Interviewer: Which surface of the target does the binder cover?

Designer: A mostly helical face, mixing charged and hydrophobic side chains, on a DNA helicase from Bacillaceae, possibly just one domain of it. All the structures and binding changes here are computed predictions, not observations.

Interviewer: The target sequence is: MTNKIPRKTLKRIEEDIENNNLGKARDRLHGLIFTYPNELHLRKKLGDIYYTLQYPEMAGRYWYLEEHKVKL

The starting binder, a nanobody, is: QVQLVESGGGLVQAGGSLRLSCAASGFIDGLDYLGWYRQAPGKEREFVAAISQISGRTYYADSVKGRFTISRDNAKNTVYLQMNSLKPEDTAVYYCAVIRTILTLSPSSVDYWGQGTQVTVSS

Computed backbone of the complex, before any changes:
């Protein structure tokens, strides 16, 4: 059985980013990572958002978790 | 590992048209955007166009809006760049790209590059 992230949620994140609502995009990605912890690309997205929000320590944490495939 | 193969480049007169294709193969998990950058001689790579694999939303550099159209084949990991009303300043190597984020359009946001296809527009 294939586990898929809901496309509506992904579209909402994209809309939040496009509208510069990065705090909202961040919060949705945290929820998605809780639900889909093995979807590594979500970690990279969250790191990118933290970097744009000027939180480089948090960005680094999520980029590291993605790069090293840390089991959550 | 992702492989990107561009095709469709060539020599065309100003005012003419070309259609570029990019076939993406390999493991493509979490691939959000496919698109095109270009590099003219002596210049840095610059963004041309992208299409979201999530929503189908398209993005264009101002210099190509209204002249270029990016599209995708829903059944394939293939994107196309229809280039109309070509100008000599469109002359460049065109690179297919897997783009990580639209938060910046800098080349640093690209995860994978193709080998490039030459487009030459003569007057």
């Amino acid at each position: 059985m294939t586990n898929k992230i809901p496309r509506k949620t992904l579209k909402r994140i994209e809309e939040d980013i496009e509208n510069n609502n990065l705090g909202k995009a961040r919060d949705r990605l945290h929820g998605l990572i809780f639900t889909y912890p093995n979807e590594l690309h979500l970690r990279k997205k969250l790191g990118d958002i933290y970097y744009t929000l000027q939180y480089p320590e948090m960005a680094g944490r999520y980029w590291y978790l993605e790069e090293h495939k840390v089991k959550l | 590992q992702v492989q990107l193969v561009e095709s469709g480049g060539g020599l065309v007169q100003a005012g003419g048209s070309l259609r570029l294709s990019c076939a993406a193969s390999g493991f493509i998990d979490g691939l959000d955007y496919l698109g095109w950058y270009r590099q003219a001689p002596g210049k840095e790579r610059e963004f041309v166009a992208a299409i979201s694999q999530i929503s189908g939303r398209t993005y264009y550099a101002d210099s190509v809006k209204g002249r270029f159209t990016i599209s995708r084949d829903n059944a394939k990991n293939t994107v196309y760049l229809q280039m109309n009303s070509l100008k000599p300043e469109d002359t460049a190597v065109y690179y297919c790209a897997v783009i990580r984020t639209i938060l910046t359009l800098s080349p640093s946001s690209v995860d994978y590059w193709g080998q490039g296809t030459q487009v030459t527009v003569s007057s």

Numbering runs sequentially along each chain, without an antibody scheme. First comes p.Thr104Gly, at a CDR3 residue with no steady target contact. What is the predicted verdict: tighter, looser or the same binding?

Designer: About the same. Glycine makes no contact either. The binder's Phe27 and Asp29 pick up contacts with target His41, without a net benefit, so the starting design remains the current lead.

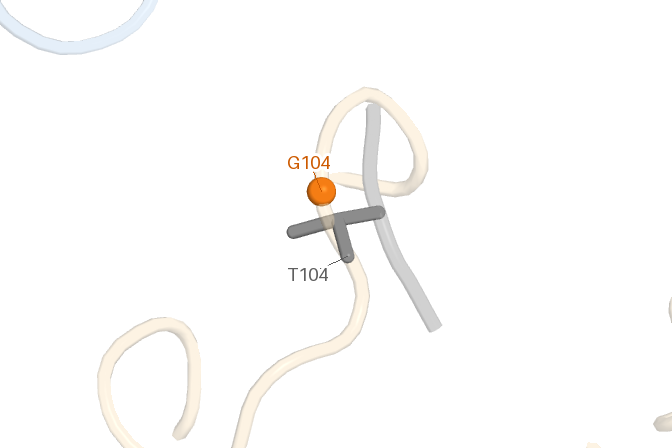
The binder's p.Thr104Gly, with no target residue near enough to draw; close-ups show old side chains in gray, new ones in orange and target residues in blue. Here and below, any dashes link polar atoms that lie close in one sampled model; the text follows the consensus of the predictions, so the two can differ.

Interviewer: In CDR2, Ser55 hydrogen-bonds to target Glu14, and Tyr59 rests against target Glu18. What does p.Ser55Asn + p.Tyr59Gly do to the computed strength of the complex?

Designer: It weakens it greatly, leaving no reliable pose. Disturbing both glutamate contacts may be too much, though neither mutation can be blamed individually.

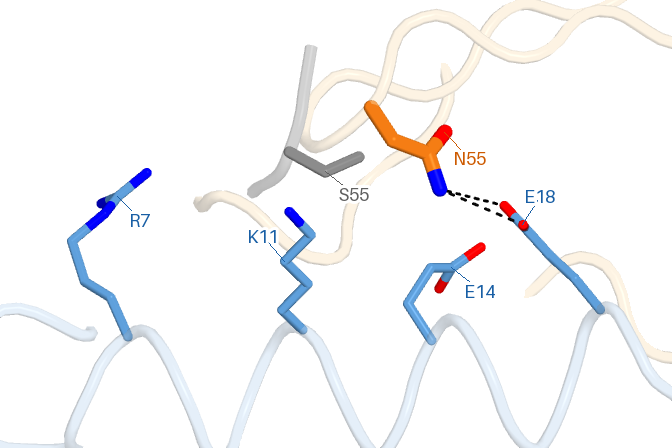
The p.Ser55Asn mutation with target Arg7, Lys11, Glu14 and Glu18.

Interviewer: Ser106 in CDR3 has no steady contact with the target. Could p.Ser106Gly give a tighter predicted hold?

Designer: No, the hold stays similar. Glycine also stays clear of the target, which probably explains the indifference, although the binder's Asp29 gains packing on target His41. The current lead stands.

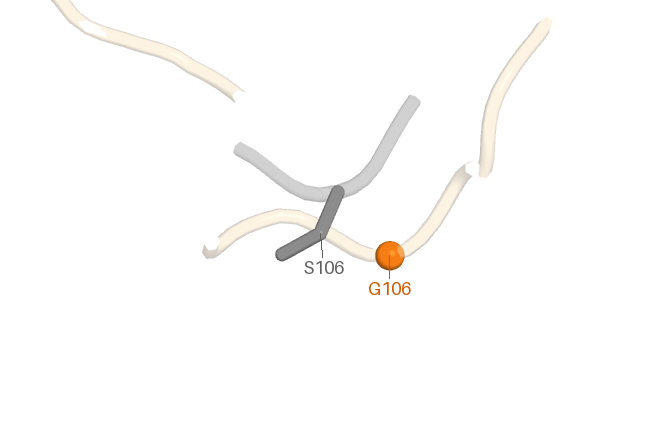
The p.Ser106Gly mutation, with no target residue near enough to draw.

Interviewer: Back to Tyr59, which lies against target Glu18. In the model, does p.Tyr59Trp tighten or loosen the complex?

Designer: It tightens it, and this becomes the current lead. Tryptophan keeps the packing and adds a hydrogen bond to Glu18, plausibly because its indole NH suits the carboxylate in this pose. The binder's Tyr33, Ile102 and Leu103 also gain packing on target Glu14, Glu18 and Leu22, respectively.

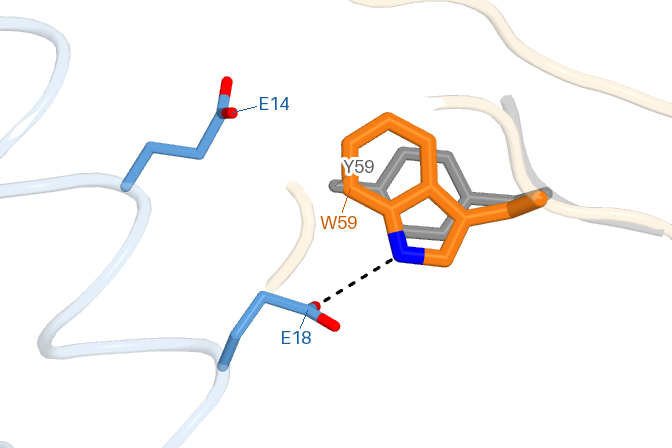
The p.Tyr59Trp mutation with target Glu14 and Glu18.

Interviewer: Tyr33 in CDR1 hydrogen-bonds to target Glu14, and Ile54 contacts target Arg7, Leu10 and Lys11. Arg57 forms a salt bridge with target Glu18, while Leu103 sits against target Ile17, Leu22, Asp48 and Ile49. Is p.Tyr33Asn + p.Ile54Met + p.Arg57Tyr + p.Leu103Gln predicted to make a weaker binder?

Designer: Yes, much weaker, and no dependable pose emerges. Removing a favorable charge and putting a polar amide on a largely hydrophobic patch could both hurt, but the mutations are not separated.

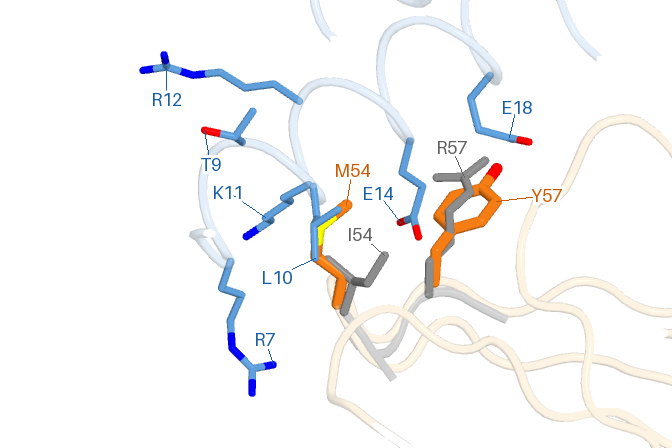
The p.Ile54Met and p.Arg57Tyr mutations, laid onto the earlier pose, near target Arg7, Leu10, Lys11, Glu14 and Glu18.

Interviewer: Gly30 in CDR1 only grazes target His41. Does the p.Gly30Pro variant hold on more tightly in the model?

Designer: Seemingly yes, and it becomes the current lead. Proline packs against target Leu10 and His41, and its ring may both fill space and stiffen the loop. The pose shifts: the binder's Phe27 and Asp29 engage His41, and Asp29 escapes the like charge of target Glu39. Hydrogen bonds from Tyr33 to target Glu14 and from the Gln53 backbone to target Arg7 are lost.

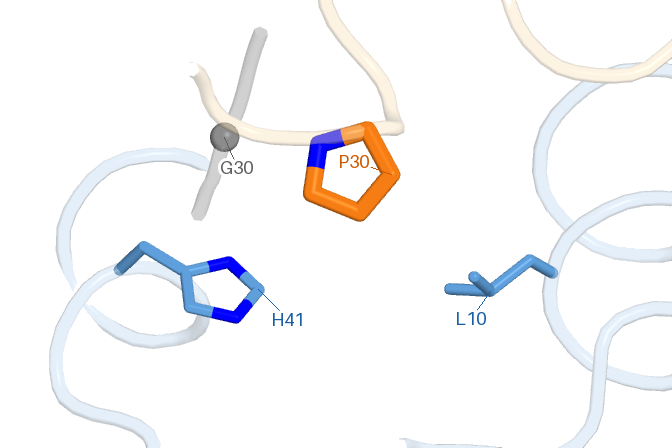
The p.Gly30Pro mutation with target Leu10 and His41, the old binder laid onto the new pose.

Interviewer: Leu103 now just brushes target Ile17, Glu18, Asn20 and Leu22. What is the computed verdict on p.Leu103Val: tighter, looser or the same?

Designer: Looser, so leucine stays. Valine has no steady contact, probably because it is too short to reach the patch. The binder's Gln53 regains its backbone bond to target Arg7, but that does not compensate.

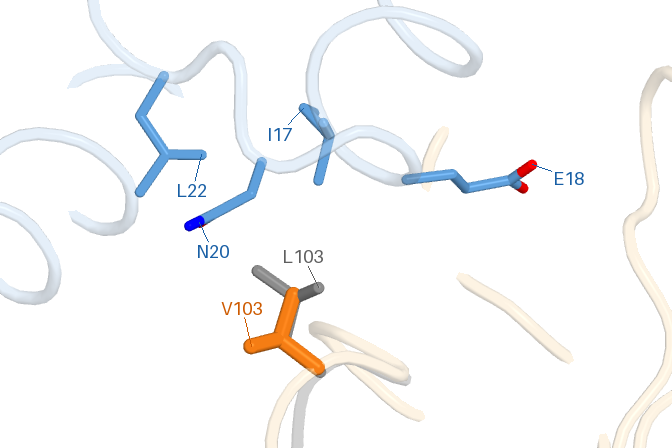
The p.Leu103Val mutation with target Ile17, Glu18, Asn20 and Leu22.

Interviewer: Tyr33 now lies against target Glu14 and Glu18, hydrogen-bonding to the latter, and Ser52 hydrogen-bonds to Glu14. Gln53 and Thr101 have no steady contacts. What does p.Tyr33Arg + p.Ser52Arg + p.Gln53Ser + p.Thr101Gly do to predicted binding?

Designer: It strengthens it, and the whole set enters the current lead. Arg52 packs on Glu14 and forms a salt bridge with Glu18, Ser53 skims Glu14, and Arg33 and Gly101 make no steady contact. The binder's Arg57 gains packing on Glu18, which Ile102 leaves. Its Arg100 settles against target Lys44 and Asp48, giving up a backbone bond to target Lys45. A long cation suits the paired glutamates, but Arg52 cannot take sole credit.

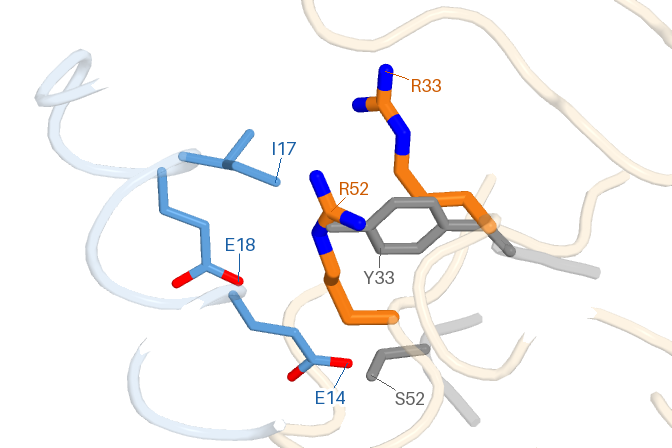
The p.Ser52Arg and p.Tyr33Arg mutations with target Glu14, Ile17 and Glu18.

Interviewer: Arg100 in CDR3 forms a salt bridge with target Asp48, despite lying against the positive target Lys44. Leu103 now rests on target Leu22 and Thr52. Could p.Arg100Tyr + p.Leu103Val tighten the modelled hold?

Designer: No, the hold is far looser, with no trustworthy pose. Valine was already unfavorable alone, and giving up the salt bridge probably adds to the damage.

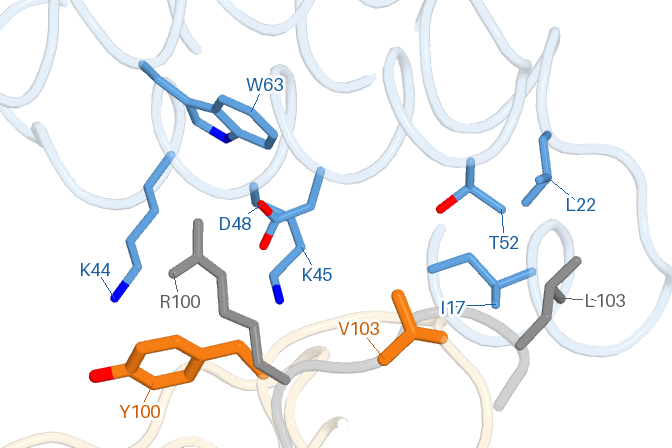
The p.Arg100Tyr and p.Leu103Val mutations, laid onto the earlier pose, near target Leu22, Lys44, Asp48 and Thr52.

Interviewer: Leu31 in CDR1 nestles against target Leu10, Ile13 and Lys45, and Ser53 skims target Glu14. In the model, does p.Leu31His + p.Ser53Arg tighten or loosen the complex?

Designer: It loosens it severely, and the binder finds no convincing placement. Histidine may be too polar for that hydrophobic spot, or arginine too bulky beside the helix.

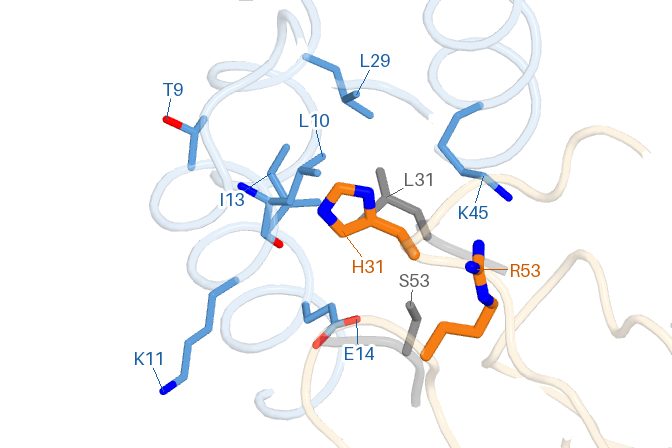
The p.Leu31His and p.Ser53Arg mutations, laid onto the earlier pose, near target Leu10, Ile13, Glu14 and Lys45.

Interviewer: Thr104 still has no steady target contact. Is p.Thr104Gly, this time on the current lead, expected to make a weaker binder?

Designer: Yes, far weaker, although it was neutral before. Glycine still makes no contact. The binder's Ile54 loses packing on target Glu14, and Arg100 leaves target Lys44, while Phe27 gains target Leu40 and Asp29 gains bonds to target His41 and Lys45. These contacts don't clearly explain the drop. Perhaps, with Gly101 present, another glycine makes CDR3 too flexible.

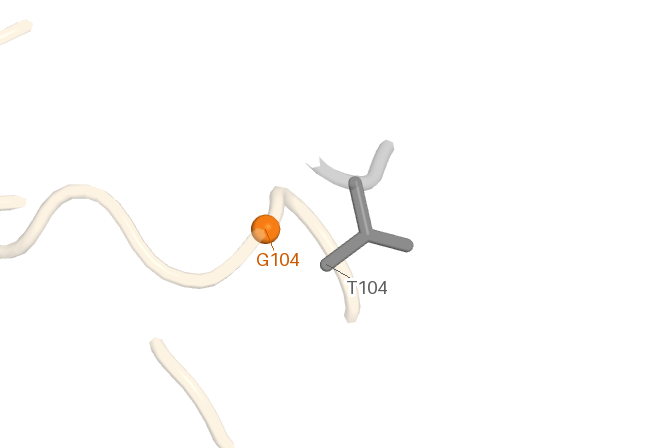
The p.Thr104Gly mutation in the later design, with no target residue near enough to draw.

Interviewer: Ile54 packs against target Arg7, Leu10, Lys11 and Glu14, with a backbone hydrogen bond to Glu14. Trp59 now hardly reaches target Glu18. Does p.Ile54Val + p.Trp59Asn hold on more tightly in the prediction?

Designer: Seemingly yes, and both join the current lead. Valine keeps those contacts except Arg7, and asparagine only grazes Glu18. The binder's Ser53 gains a backbone bond to Glu14, Arg52 gains packing on Glu18, and Pro30 on target His41. Smaller side chains may let CDR2 sit more snugly, and tryptophan's earlier advantage apparently depended on the pose.

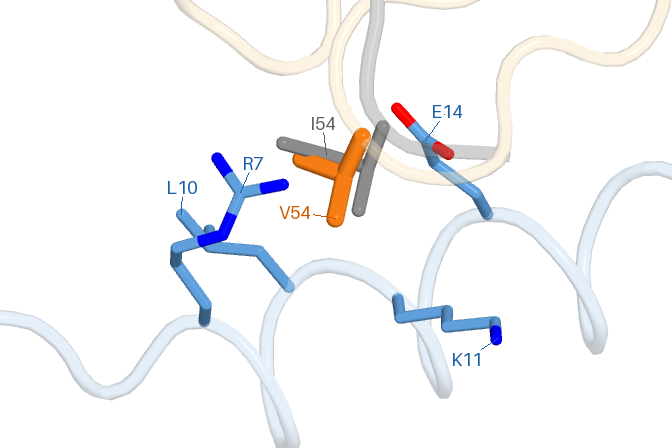
The p.Ile54Val mutation with target Arg7, Leu10, Lys11 and Glu14.

Interviewer: Arg57 packs on target Glu18 and forms a salt bridge with it. For p.Arg57Lys, is predicted binding tighter, looser or the same?

Designer: About the same, so arginine stays. Lysine keeps the packing but not the salt bridge. Retaining a positive charge nearby may suffice while the binder's Arg52 also serves Glu18.

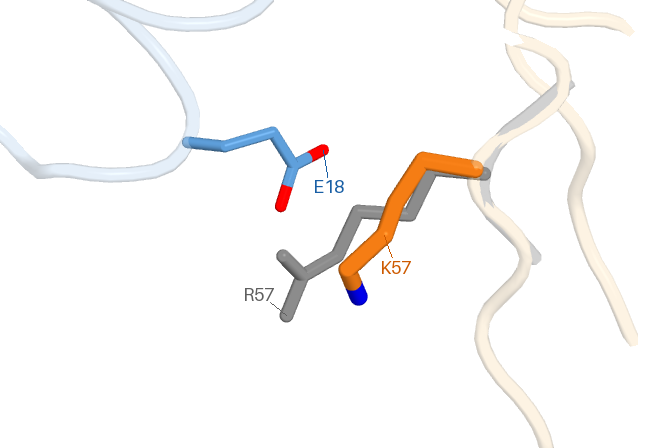
The p.Arg57Lys mutation with target Glu18.

Interviewer: Phe27 in CDR1 leans on target His41, and Arg100 lies against target Lys44 while pairing with target Asp48. What does p.Phe27Tyr + p.Arg100His do to the modelled complex?

Designer: It weakens it sharply. Tyrosine still packs on His41, though the binder's Asp29 no longer does. His100 makes only a backbone bond to target Lys45. Shorter and mostly uncharged, it loses the Asp48 salt bridge, the likelier cause, though not an isolated one.

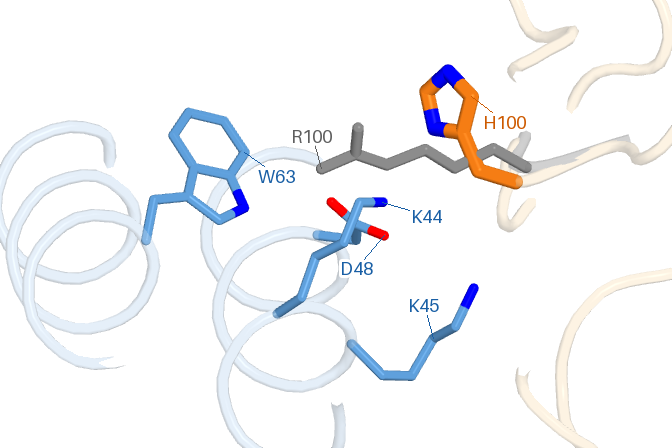
The p.Arg100His mutation with target Lys44, Lys45, Asp48 and Trp63.

Interviewer: Phe27 and Asp29 both contact target His41. Arg52 lies on target Glu14 and pairs with target Glu18, which Asn59 grazes. Could p.Phe27Ile + p.Asp29Asn + p.Arg52Leu + p.Asn59Ile give a tighter computed hold?

Designer: No, a far looser one. Ile27 moves to target Lys4, Asn29 keeps a hydrogen bond to His41, Leu52 merely packs on Glu18, and Ile59 loses touch. The binder's Arg57 also lets go of Glu18. Leaving that glutamate without salt bridges plausibly outweighs new contacts, such as the binder's Leu31 on Glu14, but the blame cannot be divided.

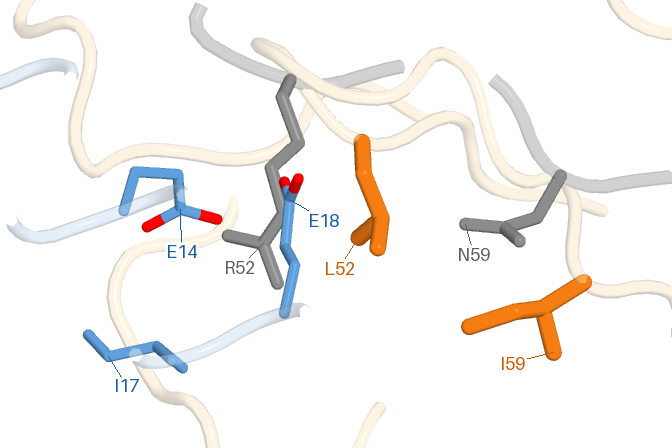
The p.Arg52Leu and p.Asn59Ile mutations with target Glu14, Ile17 and Glu18.

Interviewer: Pro30 sits against target Leu10 and His41, Arg52 pairs with target Glu18, and Ser53 and Ser55 hydrogen-bond to target Glu14. In the model, does p.Pro30Trp + p.Arg52Tyr + p.Ser53His + p.Ser55Tyr tighten or loosen the complex?

Designer: It loosens it drastically, with no credible pose. Together, the aromatic rings probably crowd a close-fitting surface, and Arg52's charge is gone too.

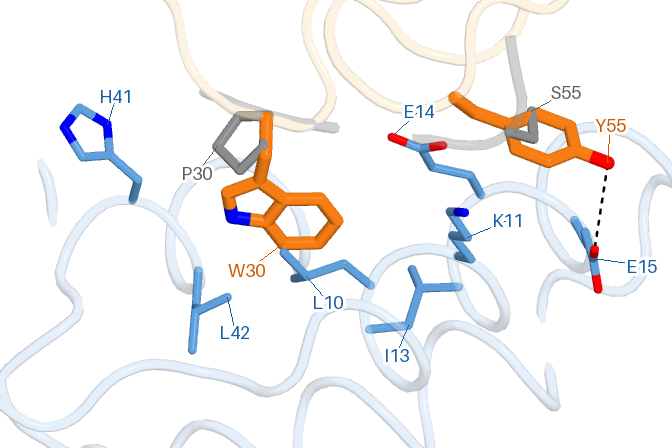
The p.Pro30Trp and p.Ser55Tyr mutations, laid onto the earlier pose, near target Leu10, Lys11, Glu14 and His41.

Interviewer: Which design comes out best overall?

Designer: The one carrying p.Gly30Pro + p.Tyr33Arg + p.Ser52Arg + p.Gln53Ser + p.Ile54Val + p.Tyr59Asn + p.Thr101Gly. It is predicted to bind far better than the start, with a confidently modelled interface.

Its sequence is: QVQLVESGGGLVQAGGSLRLSCAASGFIDPLDRLGWYRQAPGKEREFVAAIRSVSGRTNYADSVKGRFTISRDNAKNTVYLQMNSLKPEDTAVYYCAVIRGILTLSPSSVDYWGQGTQVTVSS

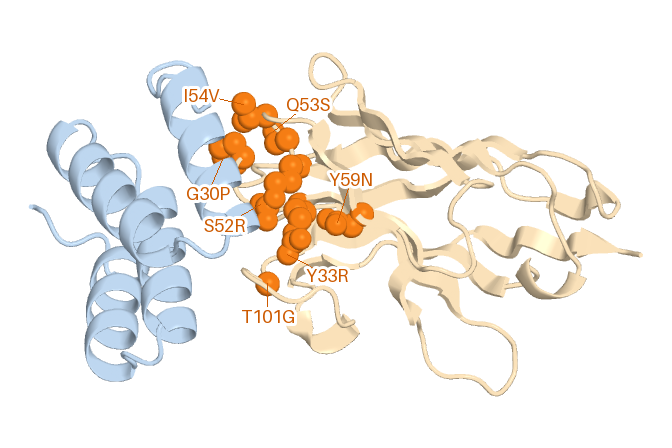
The final complex, with the target pale blue, the binder pale orange and side chains that differ from the start as orange spheres.

Interviewer: So what does this target want from a binder?

Designer: The predictions favor matched charges around hydrophobic packing. In CDR1, Pro30 and Leu31 cover target Leu10, Phe27 and Asp29 meet target His41, and Asp32 pairs with target Lys45. In CDR2, compact Ser53, Val54 and Ser55 hydrogen-bond to target Glu14, while positive side chains at 52 and 57 face target Glu18. In CDR3, Arg100 and Asp111 pair with target Asp48 and Lys44, respectively, and Ile102 and Leu103 cover the patch around target Leu22 and Thr52.

The predictions disfavor shortening Leu103 and putting glycine at 104 in the improved binder. They also disfavor combinations that remove the charge at 52 or 100, make 31 polar, or add bulk at 53 and 55, although those effects are not isolated.